The target was signal recognition particle from Rhizobium, possibly a single domain of it.

Target sequence: MRLLLGALLVMAAGGTSFAQDFNQKDFMLANEAGQIIGSADLCGYKLDDAKLTAFMENTIANLDDTSRMHFTNARGAQVQLAKMMSDTERKAQCALQAKLAQKYGLTP

Starting antibody Fv, with VH and VL each numbered sequentially: VH: QVQLQQPGTELVKPGASVKLSCKASGYTSTVYYDHWVKQRPGQGLEWIGHIFAKKGSANYNEKFKRMATLTVDKSSSTAYMQLSSLTSEDSAVYYCARADELGDPDKQYWGQGTSVTVSS VL: EIQMTQTTSSLSASLGDRVTISCRASQDINFMLNWYQQKPDGTVKLLIYYASLLGSGVPSRFSGSGSGTDYSLTISNLEQEDIATYFCQQFKSLPLTFGGGTKLEIK

Co-folded model of the target and the binder:
Amino acid sequence: MRLLLGALLVMAAGGTSFAQDFNQKDFMLANEAGQIIGSADLCGYKLDDAKLTAFMENTIANLDDTSRMHFTNARGAQVQLAKMMSDTERKAQCALQAKLAQKYGLTP
Amino acid sequence: QVQLQQPGTELVKPGASVKLSCKASGYTSTVYYDHWVKQRPGQGLEWIGHIFAKKGSANYNEKFKRMATLTVDKSSSTAYMQLSSLTSEDSAVYYCARADELGDPDKQYWGQGTSVTVSS
Amino acid sequence: EIQMTQTTSSLSASLGDRVTISCRASQDINFMLNWYQQKPDGTVKLLIYYASLLGSGVPSRFSGSGSGTDYSLTISNLEQEDIATYFCQQFKSLPLTFGGGTKLEIK
Repeated sequence: MRLLLGALLVMAAGGTSFAQDFNQKDFMLANEAGQIIGSADLCGYKLDDAKLTAFMENTIANLDDTSRMHFTNARGAQVQLAKMMSDTERKAQCALQAKLAQKYGLTP
Repeated sequence: QVQLQQPGTELVKPGASVKLSCKASGYTSTVYYDHWVKQRPGQGLEWIGHIFAKKGSANYNEKFKRMATLTVDKSSSTAYMQLSSLTSEDSAVYYCARADELGDPDKQYWGQGTSVTVSS
Repeated sequence: EIQMTQTTSSLSASLGDRVTISCRASQDINFMLNWYQQKPDGTVKLLIYYASLLGSGVPSRFSGSGSGTDYSLTISNLEQEDIATYFCQQFKSLPLTFGGGTKLEIK
């Protein structure tokens, strides 16, 4: 029952900005976008190069440093997280990420 | 082809400052970090800091914060590092590296390094 | 600050050999680790990012593995061009830190 705690881990990590103006919305966006982009190859869905470039320039670049670092970490973690999932969990996660990629306008 | 161009050699006197340049060509993204790395002769690599080019915001290794200042000129795609109050301990090769950890984390571009020699 | 340790500072091997270079972090870095190759002329290149993913244009004879605090770089079928110094580097937290390097020589 591991983990929808991805969102909980984000909330626990949110304490890292306690002395700063932590933007929870930006951090959660970074986490979700990192998962979508980091899951594309392992889940077998495609991202459109031009749309991805625009998203990086218009959305990710405007986050604070903490959220951009988290985006990088979340993206890179997806392969390792998938190794810890059952086949059923991985299939469900990939279906979700593929749907979110469409919602974010990142697919062809 | 992306290239980071650095001057090959700088000779400076103790107590002086130097401004090292790193000019990119062939790079088209506006979202990237430029990193600076020090290597003393026969030694390992030390991270000095990085700058997020779009915002001009820098983070420094505390070890170098009092002597290094990072800037960018986006119009010429050139990153700069100013080193101040140099001593012989600052004689080293200084690399710049451009990394798009956000877009293309599998790609990094490194300059050939500038050899700074501090001697009287 | 996270310390990165490469206990082997130099290593000799023959062409065609399989070599493994170790790297240890002072705390859990959760796969947030790169490997770099520095050629004798000073040229630096990303080999491995995120502990196990190949950098752009890197031959498949390079591979990375590990978890937690313990990571390694493996070079199979060693070639003459692999004469270099190899550095690990963590990016879990600032400041970014490198291992001391492992110099690889071919007999």

Nothing was measured in a laboratory: every structure was computed, and every effect was judged by prediction.

## Candidate 1: VL S93G

VL S93G left predicted affinity about where it was. This CDR-L3 serine only grazed target M69, as did the glycine, so the side chain probably contributed little. The starting design remained the baseline, the best design so far.

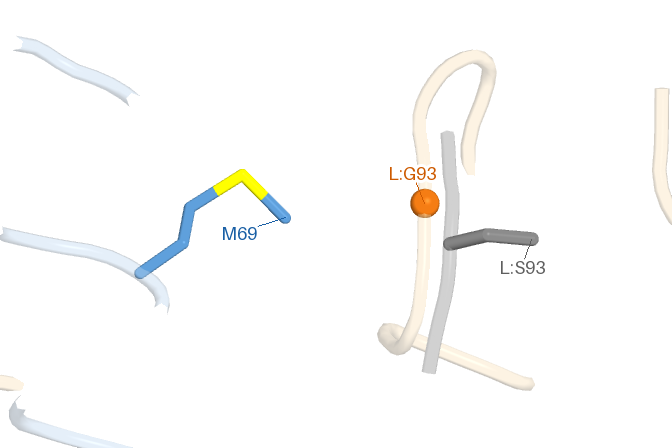
VL S93G beside target M69, with the old side chain in gray, the new one in orange and the target in blue. Here and below, any dashes link polar atoms that lie close in one sampled model; a bond that most other predictions lack is treated as absent in the text.

## Candidate 2: VH K55E

For VH K55E, the predicted consequence was far worse binding. The CDR-H2 lysine lay close to target R68, another positive charge, so glutamate might have seemed a natural partner. Yet the mutant could not be placed reliably on the target and was discarded. Nearby target acids such as D64 may have repelled it, a reason to read the whole neighborhood before reversing a charge.

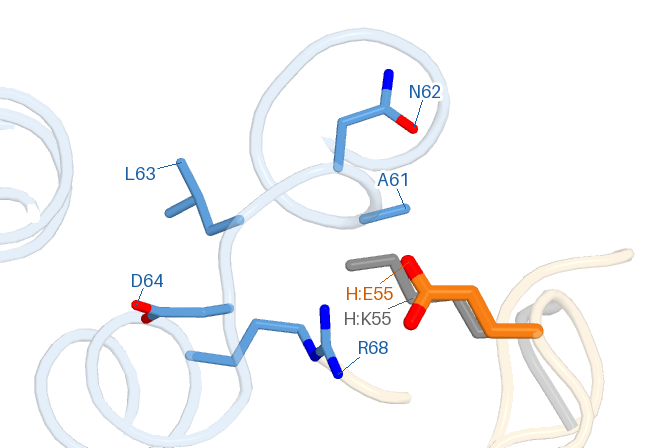
VH K55E laid onto the earlier pose, with target A61, N62, L63, D64 and R68.

## Candidate 3: VL L94I

Against the baseline, VL L94I was roughly equivalent in predicted binding. Leucine in CDR-L3 rested against target M69, whereas isoleucine, which branches nearer the backbone, hardly reached it. Close packing here seemed dispensable, and leucine was retained.

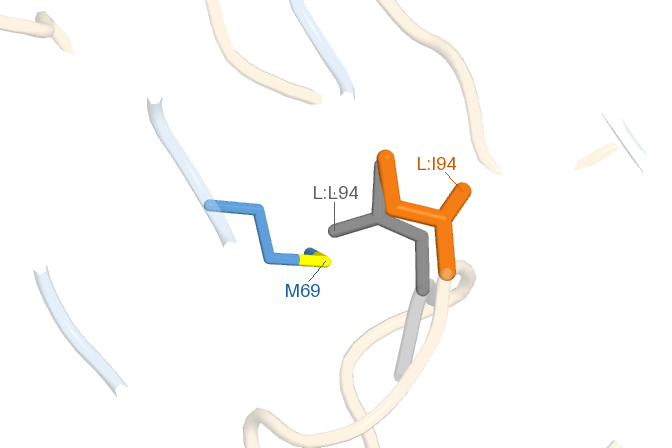
VL L94I with target M69.

## Candidate 4: VH P105N

When VH P105N was introduced, binding was predicted to stay about the same. The CDR-H3 proline lay against target R75, and asparagine hydrogen-bonded to that residue instead. A new hydrogen bond must repay the cost of displacing water, which may explain the even trade. The baseline stood.

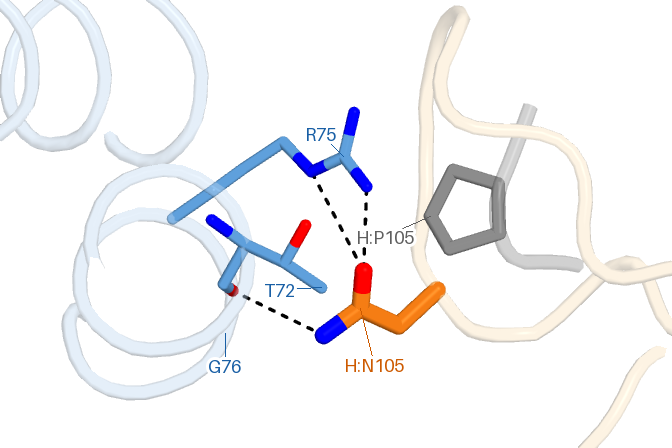
VH P105N with target T72, R75 and G76.

## Candidate 5: VH F52L

VH F52L greatly weakened predicted affinity. The CDR-H2 phenylalanine had packed against target A61 and R68; with leucine, no dependable binding arrangement emerged. A flat aromatic ring can lie along an arginine in a way leucine cannot, so hydrophobicity alone was apparently insufficient. Phenylalanine stayed.

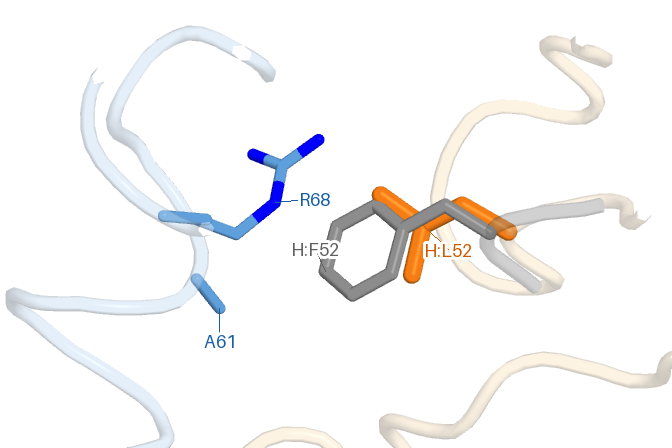
VH F52L laid onto the earlier pose, with target A61 and R68.

## Candidate 6: VL K92Y

The predicted consequence of VL K92Y was better binding. Lysine in CDR-L3 had only brushed target M69 and N73, while tyrosine packed against V10 in the target's hydrophobic N-terminal stretch. Elsewhere, VH E101 gained packing with target M56, I60 and R68, and VH K54 lost its hydrogen bond to the target E57 backbone. The added packing plausibly outweighed that loss. This candidate became the baseline.

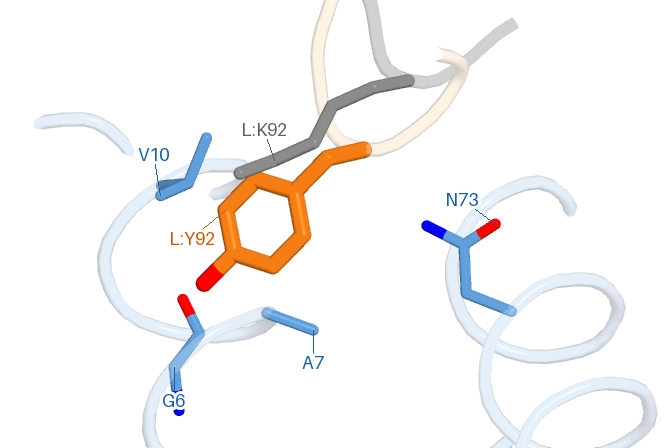
VL K92Y with target G6, A7, V10 and N73.

## Candidate 7: VH Y33F

Compared with the new baseline, VH Y33F was far weaker in modelled binding. The CDR-H1 tyrosine had hydrogen-bonded to target R68. Without its hydroxyl, the antibody adopted a different pose, with phenylalanine against target D65, T66 and M69. That bond may therefore have helped orient the whole antibody. The mutation was dropped.

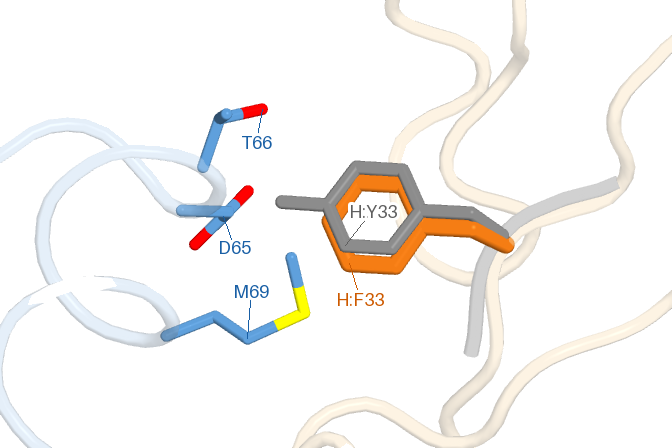
VH Y33F with the old binder laid onto the new pose, beside target D65, T66 and M69.

## Candidate 8: VL M32I

With VL M32I introduced, binding was predicted to improve. Both residues at this CDR-L1 position packed against target N73, but VL Y92 now bonded to that asparagine through its own backbone, and VH L102 reached target I37. The less flexible isoleucine may have steadied the surrounding loops. It joined VL K92Y in the baseline.

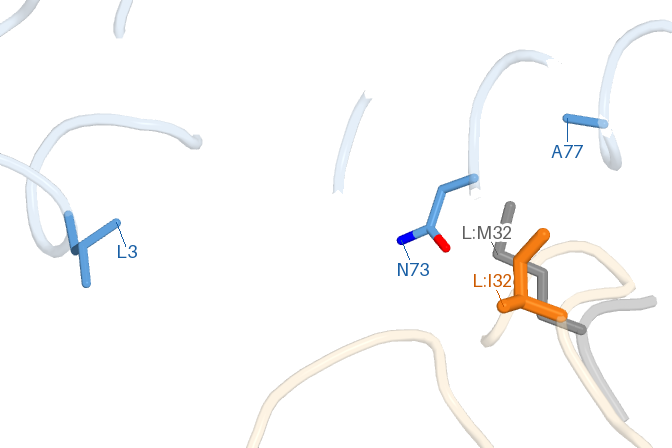
VL M32I with target L3, N73 and A77.

## Candidate 9: VH K54V

VH K54V left computed affinity essentially unchanged. Lysine in CDR-H2 leaned on target A61, which the shorter valine scarcely met. VH L102 and P105 gained packing with target I60 and R75 respectively, while VH T30 and E101 lost some of theirs. These shifts apparently cancelled, and lysine was kept.

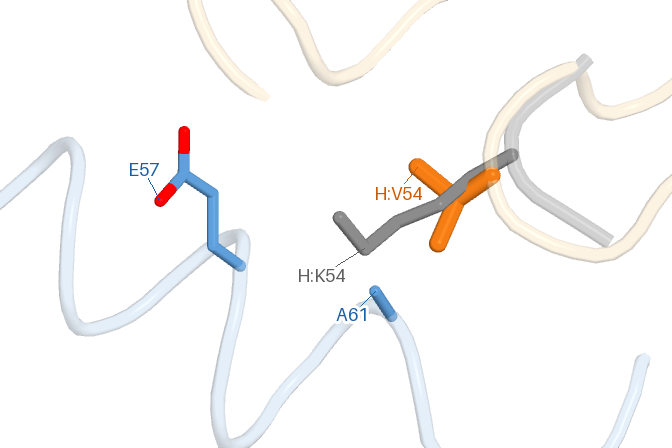
VH K54V with target E57 and A61.

## Candidate 10: VH V31L

In the case of VH V31L, predicted binding held. Valine and leucine in CDR-H1 both covered target M56, E57 and A61. VH K54 gained a salt bridge and a hydrogen bond with target E57, and VH S57 bonded to target D65, but VH T30 and L102 lost packing. The polar gains seemed only to offset those losses, so the baseline was unchanged.

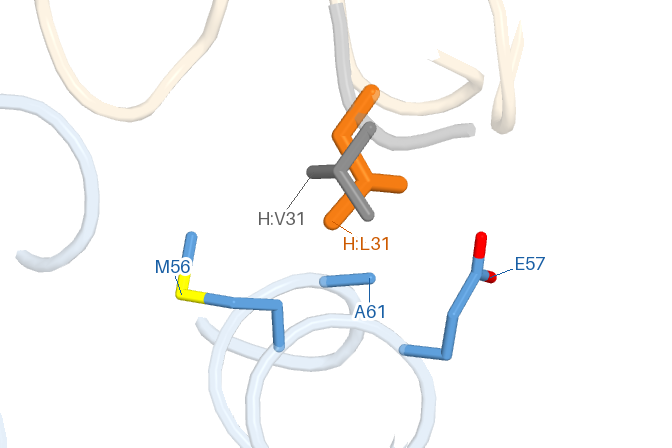
VH V31L with target M56, E57 and A61.

## Candidate 11: VL F91G

Set against the baseline, VL F91G was stronger in predicted binding. The CDR-L3 phenylalanine had packed against target T72, whereas glycine merely skimmed target M69 and N73, so local contacts did not explain the gain.

Farther away, VH K54 and K55 formed hydrogen bonds to the target backbone at E57 and N62 respectively, while VH T30 lost its hold on target E57 and VH V31 left target M56. Removing the ring perhaps let the antibody settle differently. The mutation was carried forward with VL M32I/K92Y.

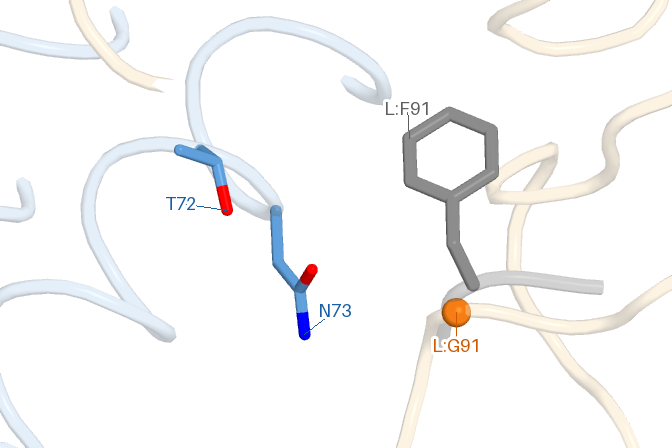
VL F91G with target T72 and N73.

## Candidate 12: VH F52R

Once VH F52R was introduced, binding was predicted to weaken sharply. The ring that had lain against target A61 and R68 was gone, and the complex could not be modelled with confidence. Arginine may have repelled target R68, but since neutral leucine also fared badly, loss of the aromatic face was the simpler explanation. The mutation was discarded.

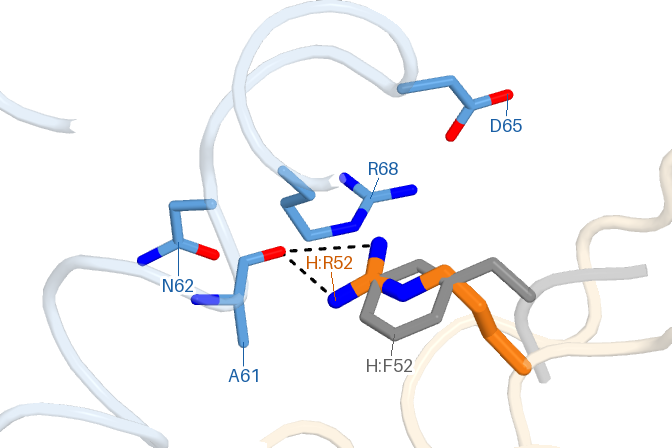
VH F52R with target A61, N62, D65 and R68.

## Candidate 13: VH S57N

VH S57N made little difference to predicted affinity. Serine and asparagine at this CDR-H2 position each hydrogen-bonded to target D65, suggesting that either small donor could serve the carboxylate. Serine remained in the baseline.

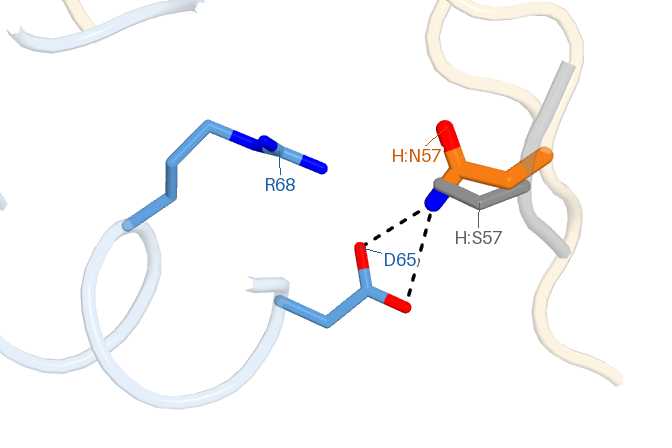
VH S57N with target D65 and R68.

## Candidate 14: VL S93Q

For VL S93Q, the prediction was that binding held steady. Like serine, glutamine made only glancing contact with target M69, although VL F31 gained packing with target M84. Together with the earlier glycine, this suggested a position tolerant of different sizes. The mutation was not adopted.

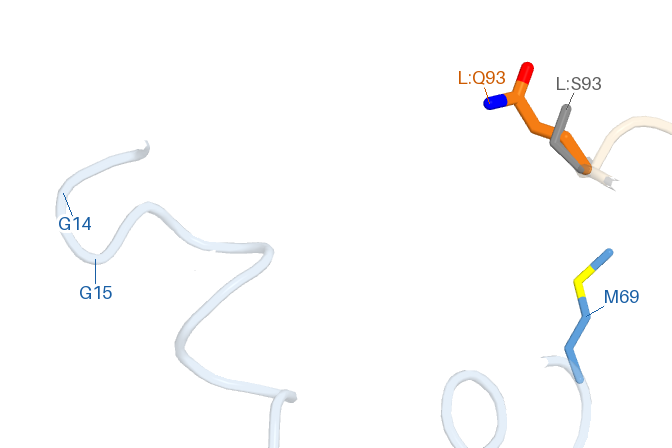
VL S93Q with target G14, G15 and M69.

## Candidate 15: VL F31L

Relative to the baseline, VL F31L was much weaker in predicted binding. The CDR-L1 phenylalanine spanned target Q80 and L81, but leucine reached only Q80. VL Y50 also lost hydrogen bonds to target R75 and Q80, and VL I32 lost contact with target G76. New contacts, including one from VH N59 to target D65, apparently could not compensate. The ring probably supported this whole patch, and it was retained.

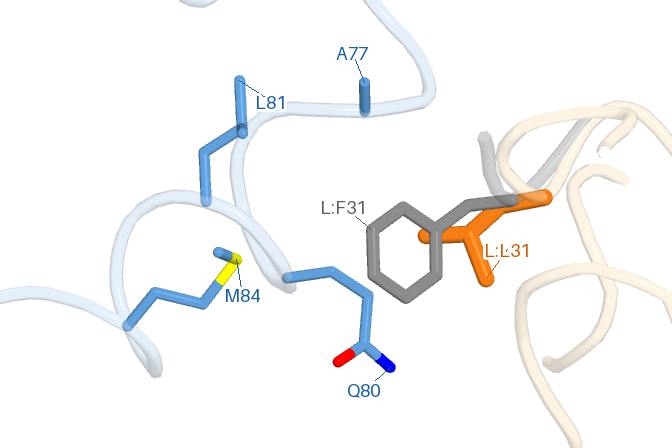
VL F31L with target A77, Q80, L81 and M84.

## Candidate 16: VL S52P

When VL S52P was introduced, predicted binding fell steeply. Serine in CDR-L2 had hydrogen-bonded to target Q80, whereas proline only rested against it, and VL Y50 lost its bonds to target R75 and Q80. Proline lacks a hydrogen-bond donor and restricts the backbone, so it may have disturbed the loop as well as removing a bond. The baseline kept serine.

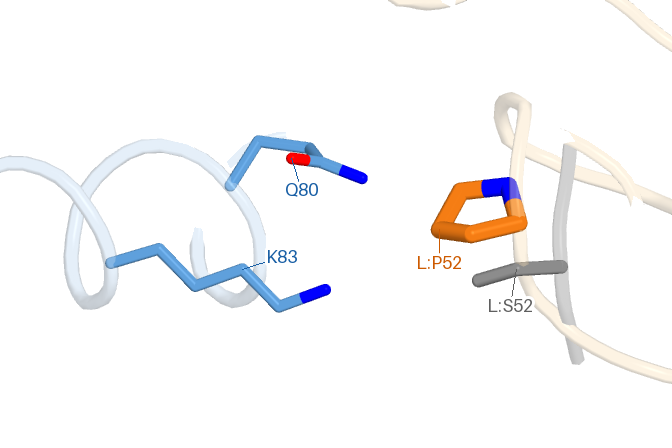
VL S52P with target Q80 and K83.

## Candidate 17: VH L102W

VH L102W lowered predicted affinity by a large margin. The CDR-H3 leucine nestled against target I60 and F71; tryptophan met target M56 instead, while keeping its backbone bond to target R75. VH E101 and VL Y50 lost their bonds to that arginine, although VH G103 gained one and other bonds formed elsewhere. Tryptophan was probably too bulky for leucine's hydrophobic niche, and it was not kept.

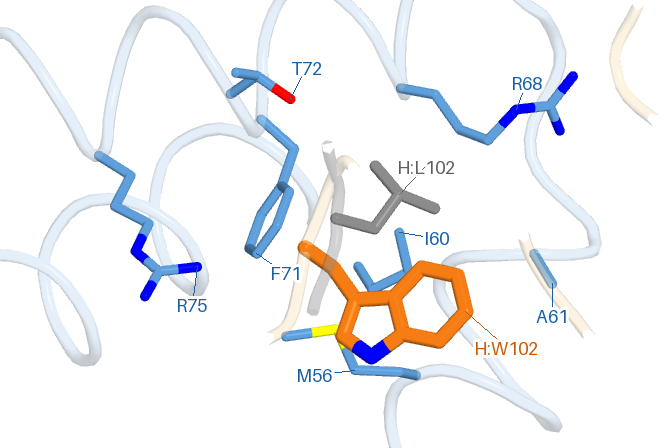
VH L102W with target M56, I60, A61, R68, F71, T72 and R75.

## The resulting design

The best design overall was candidate 11, which carried VL M32I/F91G/K92Y. Its predicted binding was far better than that of the starting design, and its interface was modelled with confidence.

Final sequences: VH: QVQLQQPGTELVKPGASVKLSCKASGYTSTVYYDHWVKQRPGQGLEWIGHIFAKKGSANYNEKFKRMATLTVDKSSSTAYMQLSSLTSEDSAVYYCARADELGDPDKQYWGQGTSVTVSS VL: EIQMTQTTSSLSASLGDRVTISCRASQDINFILNWYQQKPDGTVKLLIYYASLLGSGVPSRFSGSGSGTDYSLTISNLEQEDIATYFCQQGYSLPLTFGGGTKLEIK

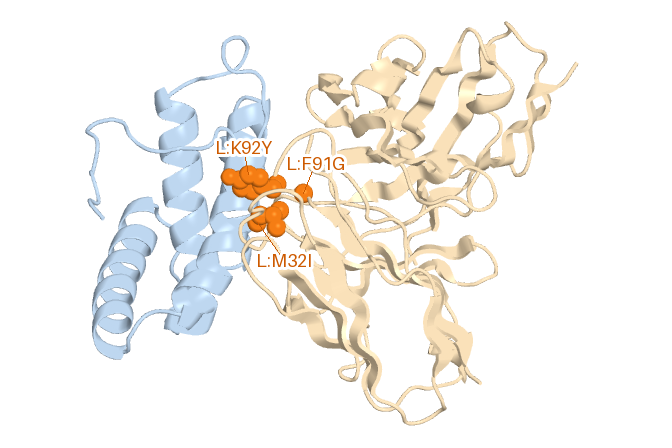
The whole final complex, with the target in pale blue, the binder in pale orange and the side chains that differ from the start as orange spheres.

## What this target wanted from a binder

Around target A61 and R68, the predictions favored an aromatic ring at VH 52 and a tyrosine, with its hydroxyl, at VH 33. They preferred lysine to glutamate at VH 55, which in the final model bonded to the target N62 backbone. Target I60 and F71 suited a medium-sized hydrophobic residue at VH 102. Around target R75, Q80 and L81, the predictions favored phenylalanine at VL 31 and a small hydrogen-bonding residue at VL 52. VL Y50 was never mutated, but loss of its bond to target R75 accompanied several large predicted declines.

The predicted gains came from VL mutations near target N73: a branched hydrophobic residue at 32, glycine at 91 and tyrosine at 92. Each also altered distant contacts, and the initial packing of VL Y92 against target V10 was absent from the final interface, so their benefit may have lain in the overall fit. VH 31, 54, 57 and 105 and VL 93 and 94 tolerated the substitutions tried, without clear gain.

The predictions argued against replacing the rings at VH 52 or VL 31, removing the hydroxyl at VH 33, reversing the charge at VH 55, crowding VH 102 with tryptophan, or placing proline at VL 52.